# Reshaping a nanobody against a Streptomyces MerR-like protein

The target is a MerR-like DNA binding protein from Streptomyces, possibly a single domain of it. The site lies where a helix ending in acidic residues runs into a loop, with other helices nearby.

Target sequence: MTAGPSAEQRTDDPIPALIAAAFDSTRRYPEHERFVEIDKLLREEIERLQIIARRMADRTPHRSYDWYRLVNAVDRADDACGFQLGTTLQAALQVSELARRVAELRQVTAP

Starting nanobody: QVQLVESGGGLVQPGGSLRLSCVDSRSVTDYLGKNWYRQAPGKERELVAALNSRGSTRYADSVKGRFTISRDNAKNTVYLQMRDLKPEDTAVYYCNLVLRGSGGDNPWGQGTQVTVSS

Backbone model:
Amino acid sequence: MTAGPSAEQRTDDPIPALIAAAFDSTRRYPEHERFVEIDKLLREEIERLQIIARRMADRTPHRSYDWYRLVNAVDRADDACGFQLGTTLQAALQVSELARRVAELRQVTAP
Amino acid sequence: QVQLVESGGGLVQPGGSLRLSCVDSRSVTDYLGKNWYRQAPGKERELVAALNSRGSTRYADSVKGRFTISRDNAKNTVYLQMRDLKPEDTAVYYCNLVLRGSGGDNPWGQGTQVTVSS
Repeated sequence: MTAGPSAEQRTDDPIPALIAAAFDSTRRYPEHERFVEIDKLLREEIERLQIIARRMADRTPHRSYDWYRLVNAVDRADDACGFQLGTTLQAALQVSELARRVAELRQVTAP
Repeated sequence: QVQLVESGGGLVQPGGSLRLSCVDSRSVTDYLGKNWYRQAPGKERELVAALNSRGSTRYADSVKGRFTISRDNAKNTVYLQMRDLKPEDTAVYYCNLVLRGSGGDNPWGQGTQVTVSS
């Protein structure tokens, strides 16, 4: 209700639908404005999850398996975020990559 | 305040080469990526080349194999080496930085004109 929805289950979690919309965009190109919206929302969620993942990594033994899982997910998300949204196919591939980074970050930060 | 200055544009014949430069006056080191875009008259701005902070690159299909993005961290400069230029490459070229946490509010340069004509 008041909490950030990071590791906790939300009653109306919009992220799975956002991920699905990103993947569907390779089959049905939405209008450019929709790509911009999906891209923005995915980047916002990545930033939120990276904060959580970094905090978890700080509390995890350095160079452990779990530490690498967290750090690598953060790093891969940074890599994906370094590219700007293109047009049509490039936009679809970009939002799909961002969606995969969100899915990975959600997995590694899950309780 | 980040200011980006593009340079290196000009008039060249088809088949010619140019190297564009983009200098970041604030010397931002905590960036996620650096990009080149172009916009021809009457057309939408399009991504040409991109370089993320770890050195991975992407290119538009229309320029792949002819253009190379690179950087010189000591000079806070990103380059676009353009070879085998074609009339359809005529455009204003802009650079852009992707900053952490910007929400899409990323710095742009003023642009540099590239004209390829016979």

All structures and binding effects here are model predictions, and experiments might show otherwise. Numbering is sequential along each chain rather than by an antibody scheme.

The starting binder, the first lead, used CDR1 and CDR3 to contact the target's Asp78 and Gln84, while CDR2 met its Asp79 and Phe83. Each round tested substitutions on the current lead, which changed only when a variant outperformed it. Residues not labelled as the target's belong to the binder.

## Round 1

With the current lead as the baseline, R54N and R58P in CDR2 sharply lowered predicted affinity. No reliable pose emerged. Arg54 had formed a salt bridge with target Asp79, while Arg58 had rested on target Phe83 and hydrogen-bonded to target Gln94. Both replacements were shorter and uncharged, and proline also constrains the backbone.

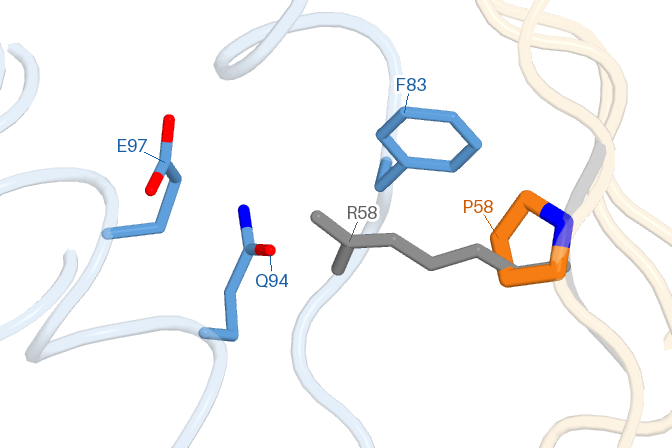
R58P, overlaid on the earlier pose near target Phe83, Gln94 and Glu97, with the old side chain gray, the new one orange and target residues blue. Here and below, any dashes link polar atoms that lie close in one sampled model; the text counts only contacts that most of the models share.

## Round 2

For S53K in CDR2 and S102R in CDR3, computed affinity went up. Neither serine had held a steady contact. Lys53 made none either, and Arg102 only grazed target Glu47. Added positive charge may have suited the acidic surface, but direct contacts did not explain the gain. Both substitutions were kept.

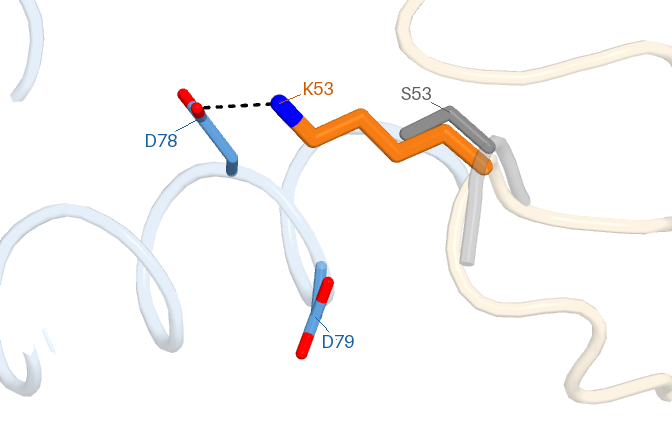
S53K beside target Asp78 and Asp79.

## Round 3

Carrying L32Y, K34W and V98Y, the nanobody was predicted to bind more weakly than the current lead. In CDR1, Tyr32 traded leucine's packing on target Asp78 and Cys81 for target Gly82, and Trp34 found no steady partner. Tyr98 in CDR3 covered more of the target loop, but Arg100 lost its salt bridge to target Asp78. The bulky rings may have displaced useful contacts.

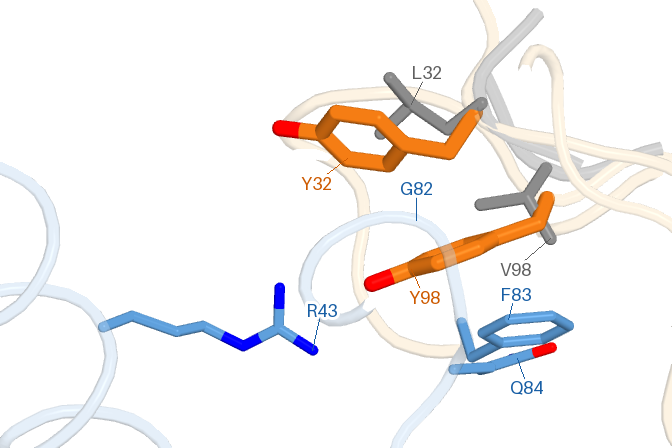
V98Y and L32Y near target Gly82, Phe83 and Gln84, with the old binder overlaid on the new pose.

## Round 4

G33V, N35V and R58K reduced predicted affinity steeply. The model could not place the variant with confidence. In CDR1, Gly33 had brushed target Gly82 and Asn35 had packed on target Gln84, so branched valines may have crowded the loop. Lys58 preserved the charge but lacked arginine's flat guanidinium group, which suits aromatic partners.

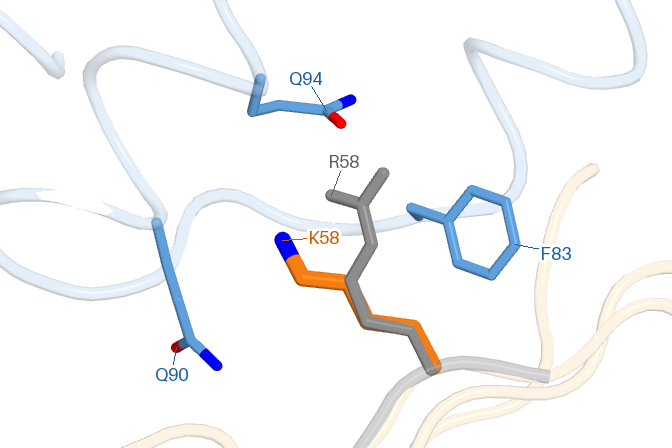
R58K, overlaid on the earlier pose near target Phe83, Gln90 and Gln94.

## Round 5

Computed affinity was down for R54I, Y59W and G103D. Ile54 still packed on target Asp79 but offered its carboxylate no polar partner, and Trp59, like the tyrosine, only skimmed target Gln90. Asp103 in CDR3 gained a salt bridge with target Arg43, while Asn96 lost its hydrogen bond to target Gln84. The new charge pair apparently did not cover the losses.

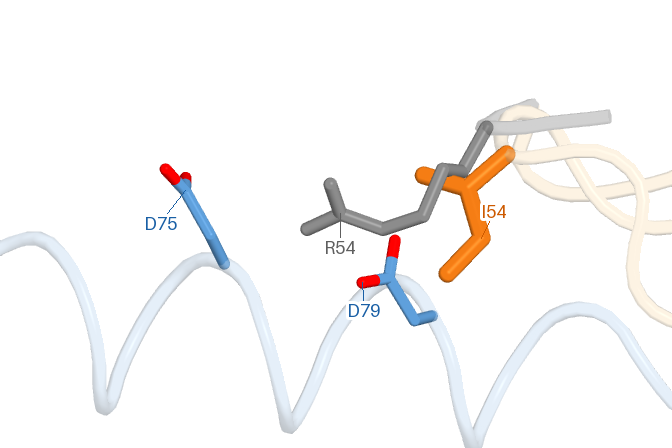
R54I beside target Asp75 and Asp79.

## Round 6

With R54P, R58H and R100K, the design was expected to be a far weaker binder. Pro54 gave up the salt bridge to target Asp79, and His58 stayed on target Phe83 without bonding to target Gln94. Lys100 preserved arginine's pairing with target Asp78, making the CDR2 changes the likelier cause.

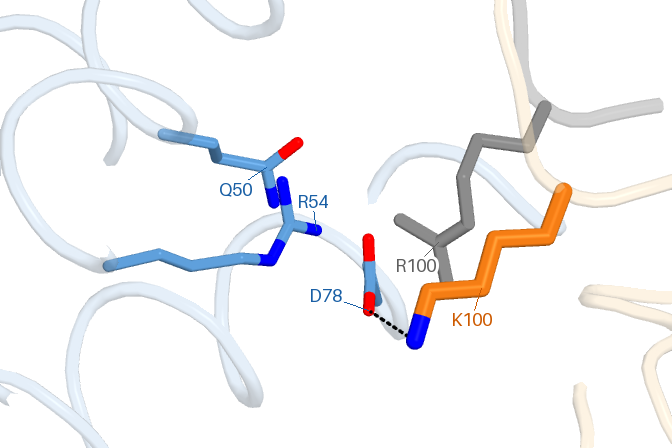
R100K among the target's Gln50, Arg54 and Asp78.

## Round 7

Against the current lead, N52L, N96T and G101S raised predicted affinity. Leu52 in CDR2 exchanged a hydrogen bond to the backbone of target Asp79 for packing there, while its nonpolar side chain also met target Gly82 and Phe83. In CDR3, Thr96 packed on target Gln84 instead of bonding to it, and Ser101 had no steady contact.

The pose shifted. Asn35 gained hydrogen bonds to the target backbone at Gly82 and Gln84, as did framework Tyr37 at the latter, while Arg58 released target Gln94. This closer fit to the loop may have driven the gain. All three substitutions were carried forward.

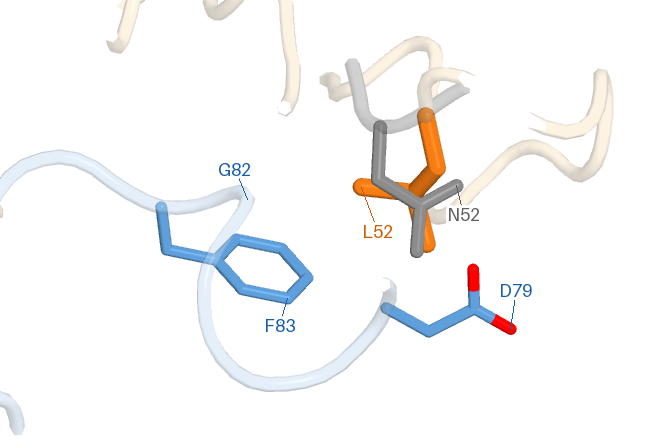
N52L against target Asp79, Gly82 and Phe83.

## Round 8

For A50M and L52H, computed affinity fell a long way. Met50 in CDR2 packed on target Phe83 as alanine had, but His52 lost target Gly82 and Phe83, keeping only target Asp79. A longer side chain beside a polar ring probably fitted this nonpolar patch poorly.

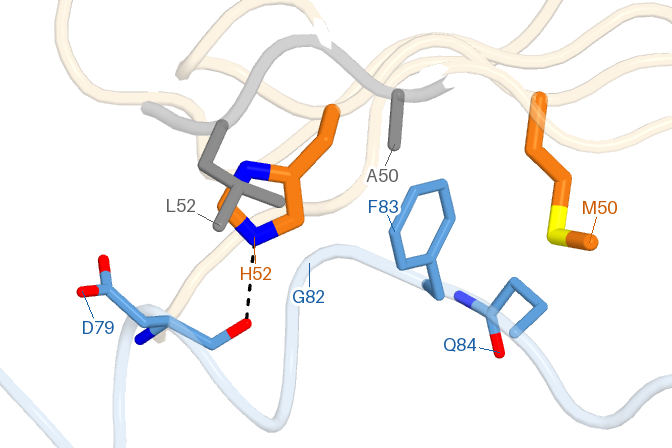
L52H and A50M near target Asp79, Gly82, Phe83 and Gln84.

## Round 9

Bearing G103N and N106D in CDR3, the nanobody was modelled as a weaker binder. Asn103 lost glycine's faint contact with target Arg43. Asp106 kept a side-chain hydrogen bond to target Gln84 but lost the backbone one. Between them, Gly104 lost its bonds to target Asp39 and Gln84, suggesting that CDR3 had been pulled out of position.

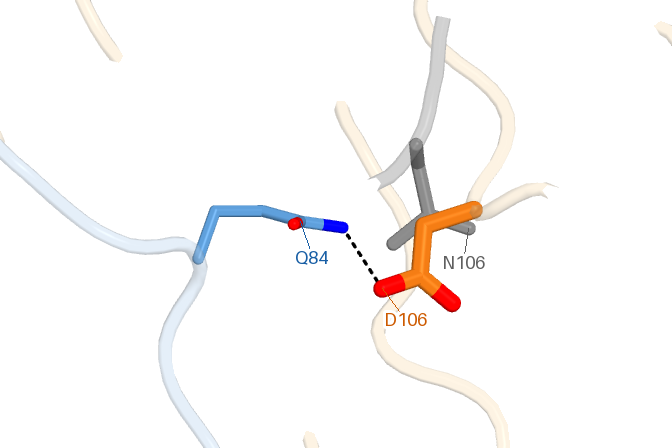
N106D beside target Gln84, with the old binder overlaid on the new pose.

## Round 10

V28I, K34R and R54S increased predicted affinity over the current lead. Ile28 and Arg34 in CDR1 made no steady contacts. Ser54 surrendered arginine's salt bridges to target Asp75 and Asp79, but hydrogen-bonded to the latter through both backbone and side chain. Lys53 now packed on target Asp78, and Leu32 regained it. A small polar residue may have let CDR2 settle closer, though no variant isolated its effect. This design became the current lead.

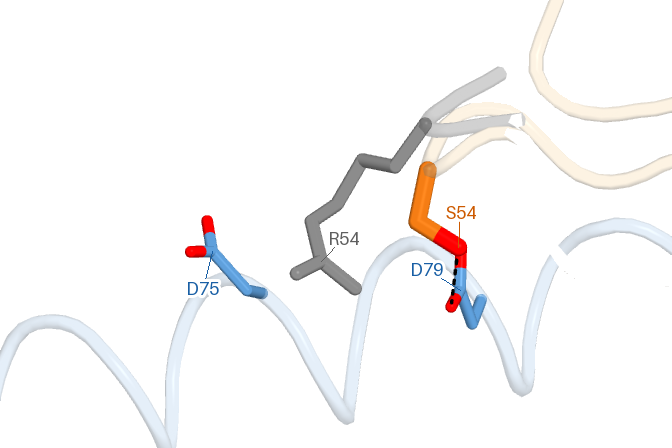
R54S beside target Asp75 and Asp79.

## Round 11

Computed affinity was sharply down for L52I, S56A and G104V. Ile52 kept leucine's partners, while Ala56 in CDR2 lost a light touch on target Asp79. Gly104 had made backbone hydrogen bonds to target Asp39, Gln84 and Leu85, whereas Val104 merely packed on target Val36 and Leu85. Those bonds plausibly needed glycine's small size and flexibility.

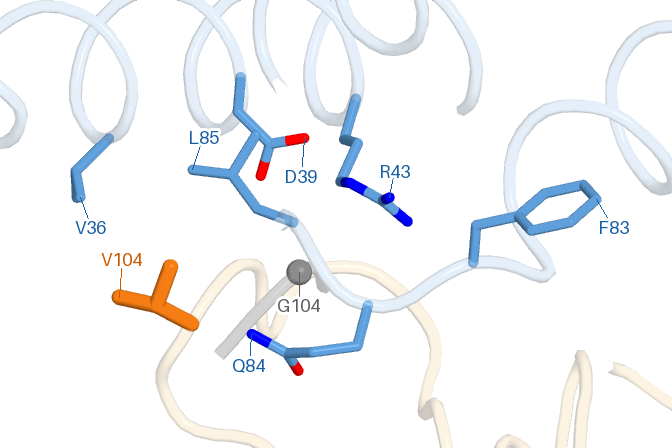
G104V near target Val36, Asp39, Gln84 and Leu85.

## Round 12

Carrying L32V, G103S and G104M, the design was expected to bind less tightly. Val32 retained target Asp78 and Cys81 and added target Gly82, but neither Ser103 nor Met104 held a steady contact. The backbone bonds at position 104 vanished again, and Arg102 approached the like-charged target Arg43, pointing to CDR3 as the trouble.

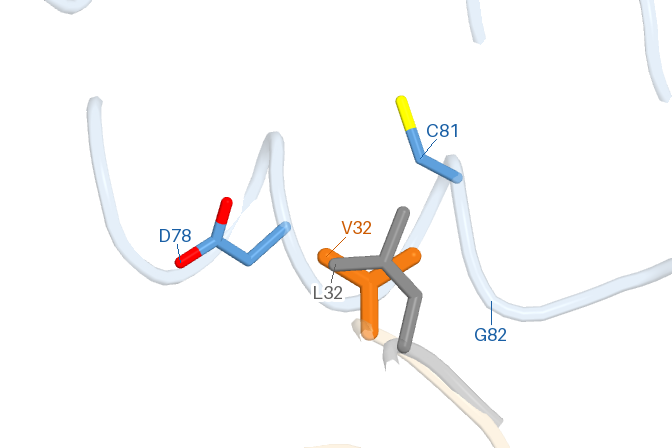
L32V against target Asp78, Cys81 and Gly82.

## Round 13

Relative to the current lead, G33A and N35L greatly lowered predicted affinity. No dependable binding pose was found. Leucine could not reproduce the Asn35 amide's hydrogen bonds to the backbone of target Gly82 and Gln84, and even a methyl group at position 33 may have crowded that loop.

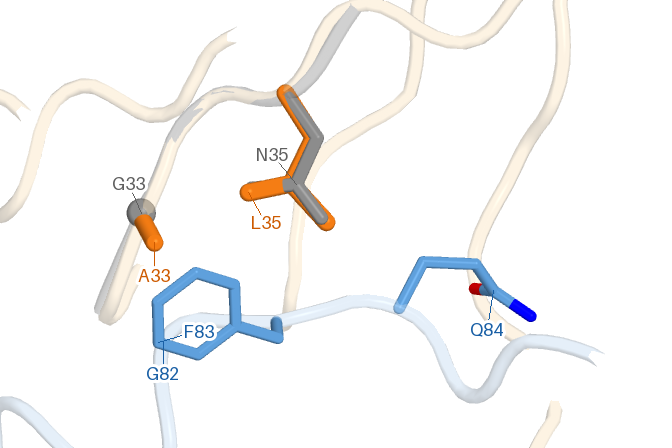
N35L and G33A, overlaid on the earlier pose near target Gly82, Phe83 and Gln84.

## Round 14

For L32W, T96N and G103D, computed affinity dropped heavily. Trp32 kept leucine's partners and reached target Glu47, but Asn96 only grazed target Gln84, and Asp103 formed no salt bridge this time. Asn35 and Gly104 both lost bonds to target Gln84, which probably outweighed the extra packing.

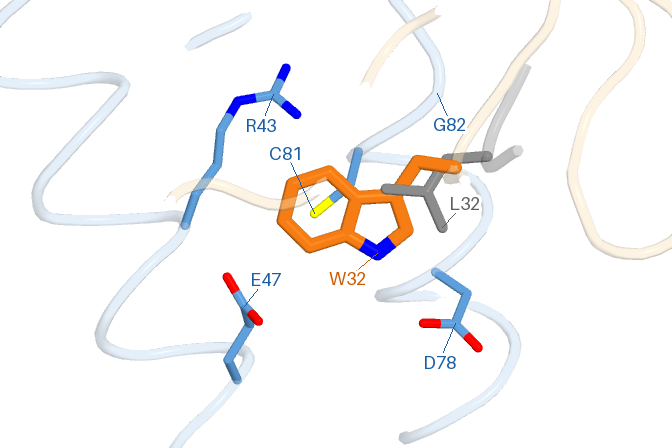
L32W near target Glu47, Asp78 and Cys81.

## Round 15

With V98L, G104A and N106D, the nanobody was predicted to bind far more weakly. Leu98 covered target Gly82 to Gln84 as valine had. Ala104 lost all of glycine's bonds, and Asp106 scarcely reached target Gln84. Arg102 gained a salt bridge to target Asp39 but also neared target Arg43, apparently a poor exchange.

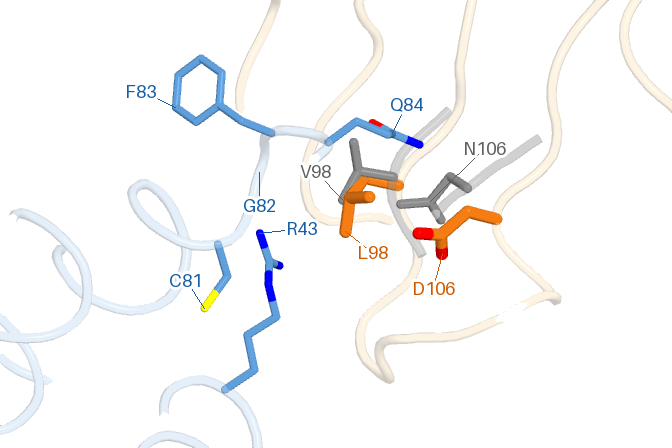
V98L and N106D near target Gly82, Phe83 and Gln84.

## Round 16

L52T, S56R and G104E cut predicted affinity well below that of the current lead. Thr52 added a hydrogen bond to target Asp79, and Arg56 formed salt bridges with target Asp79 and Glu97. However, Glu104 had no steady partner, and the pose shifted, separating framework Glu44 and Leu47 from target Thr87 and Phe83, respectively. New polar contacts seemingly could not replace the CDR3 anchor.

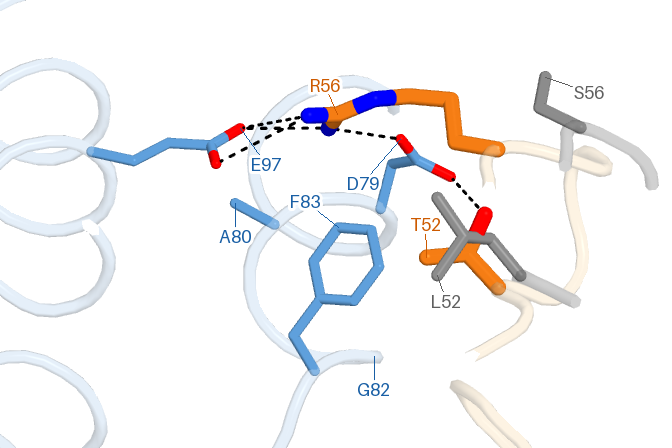
L52T and S56R near target Asp79, Phe83 and Glu97.

## Round 17

Computed affinity was far lower for L32F, L52I and G104S. Phe32 and Ile52 kept the leucines' partners, but Ser104 lost glycine's backbone bonds. Lys53 also lost its packing and salt bridge with target Asp78, and Ser54 its backbone bond to target Asp79, suggesting that both CDR2 and CDR3 had loosened.

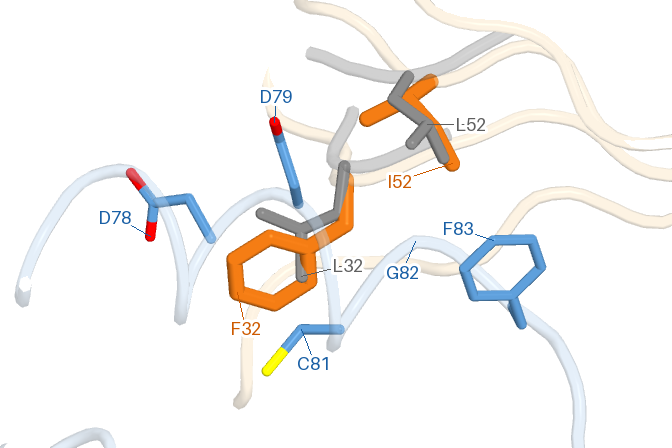
L52I and L32F near target Asp78, Asp79, Cys81 and Phe83.

## Round 18

Carrying G33L, S56E and G103P, the design was modelled as a much weaker binder. Its pose could not be resolved with confidence. Leu33 may have crowded target Gly82, Glu56 may have repelled target Asp79, and Pro103 may have stiffened CDR3 beside target Arg43.

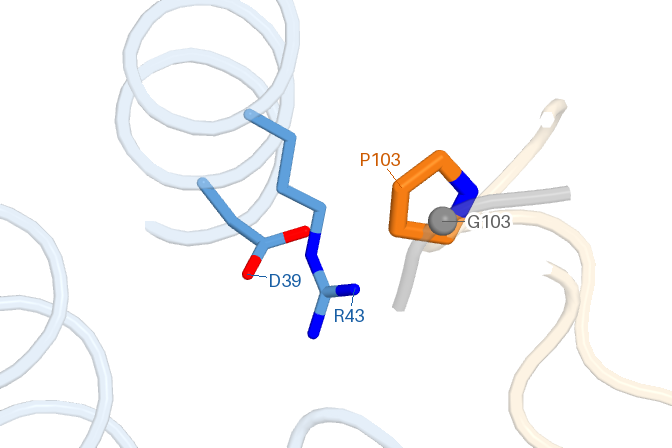
G103P, overlaid on the earlier pose near target Asp39 and Arg43.

## The resulting design

The round 10 design was the best overall, with a confidently modelled interface and far better predicted binding than the start. It carried V28I, K34R, N52L, S53K, R54S, N96T, G101S and S102R.

Final sequence: QVQLVESGGGLVQPGGSLRLSCVDSRSITDYLGRNWYRQAPGKERELVAALLKSGSTRYADSVKGRFTISRDNAKNTVYLQMRDLKPEDTAVYYCTLVLRSRGGDNPWGQGTQVTVSS

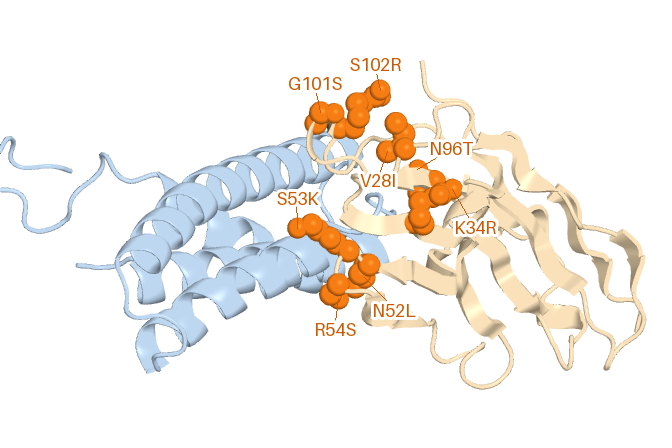
The whole final complex, with the target pale blue, the binder pale orange and side chains that differ from the start as orange spheres.

## What the target wants

The predictions favored a close fit along the target's Gly82 to Leu85 loop. Asn35, Tyr37, Gly104 and Asn106 supplied hydrogen bonds, with Thr96 and Val98 packing on target Gln84. Target Phe83 suited nonpolar Leu47, Ala50 and Leu52, together with the long side chain of Arg58. On the acidic helix, the favored arrangement set Leu32 and the positive Lys53 and Arg100 against target Asp78, and the small, polar Ser54 against target Asp79.

The predictions argued against replacing Gly33, Gly103, Gly104, Asn35 or Arg58, and against aromatic rings at position 32. Because substitutions always came in groups, these preferences remain inferences. The most consistent pattern was that extra packing or new salt bridges did not compensate for lost backbone hydrogen bonds along the target loop.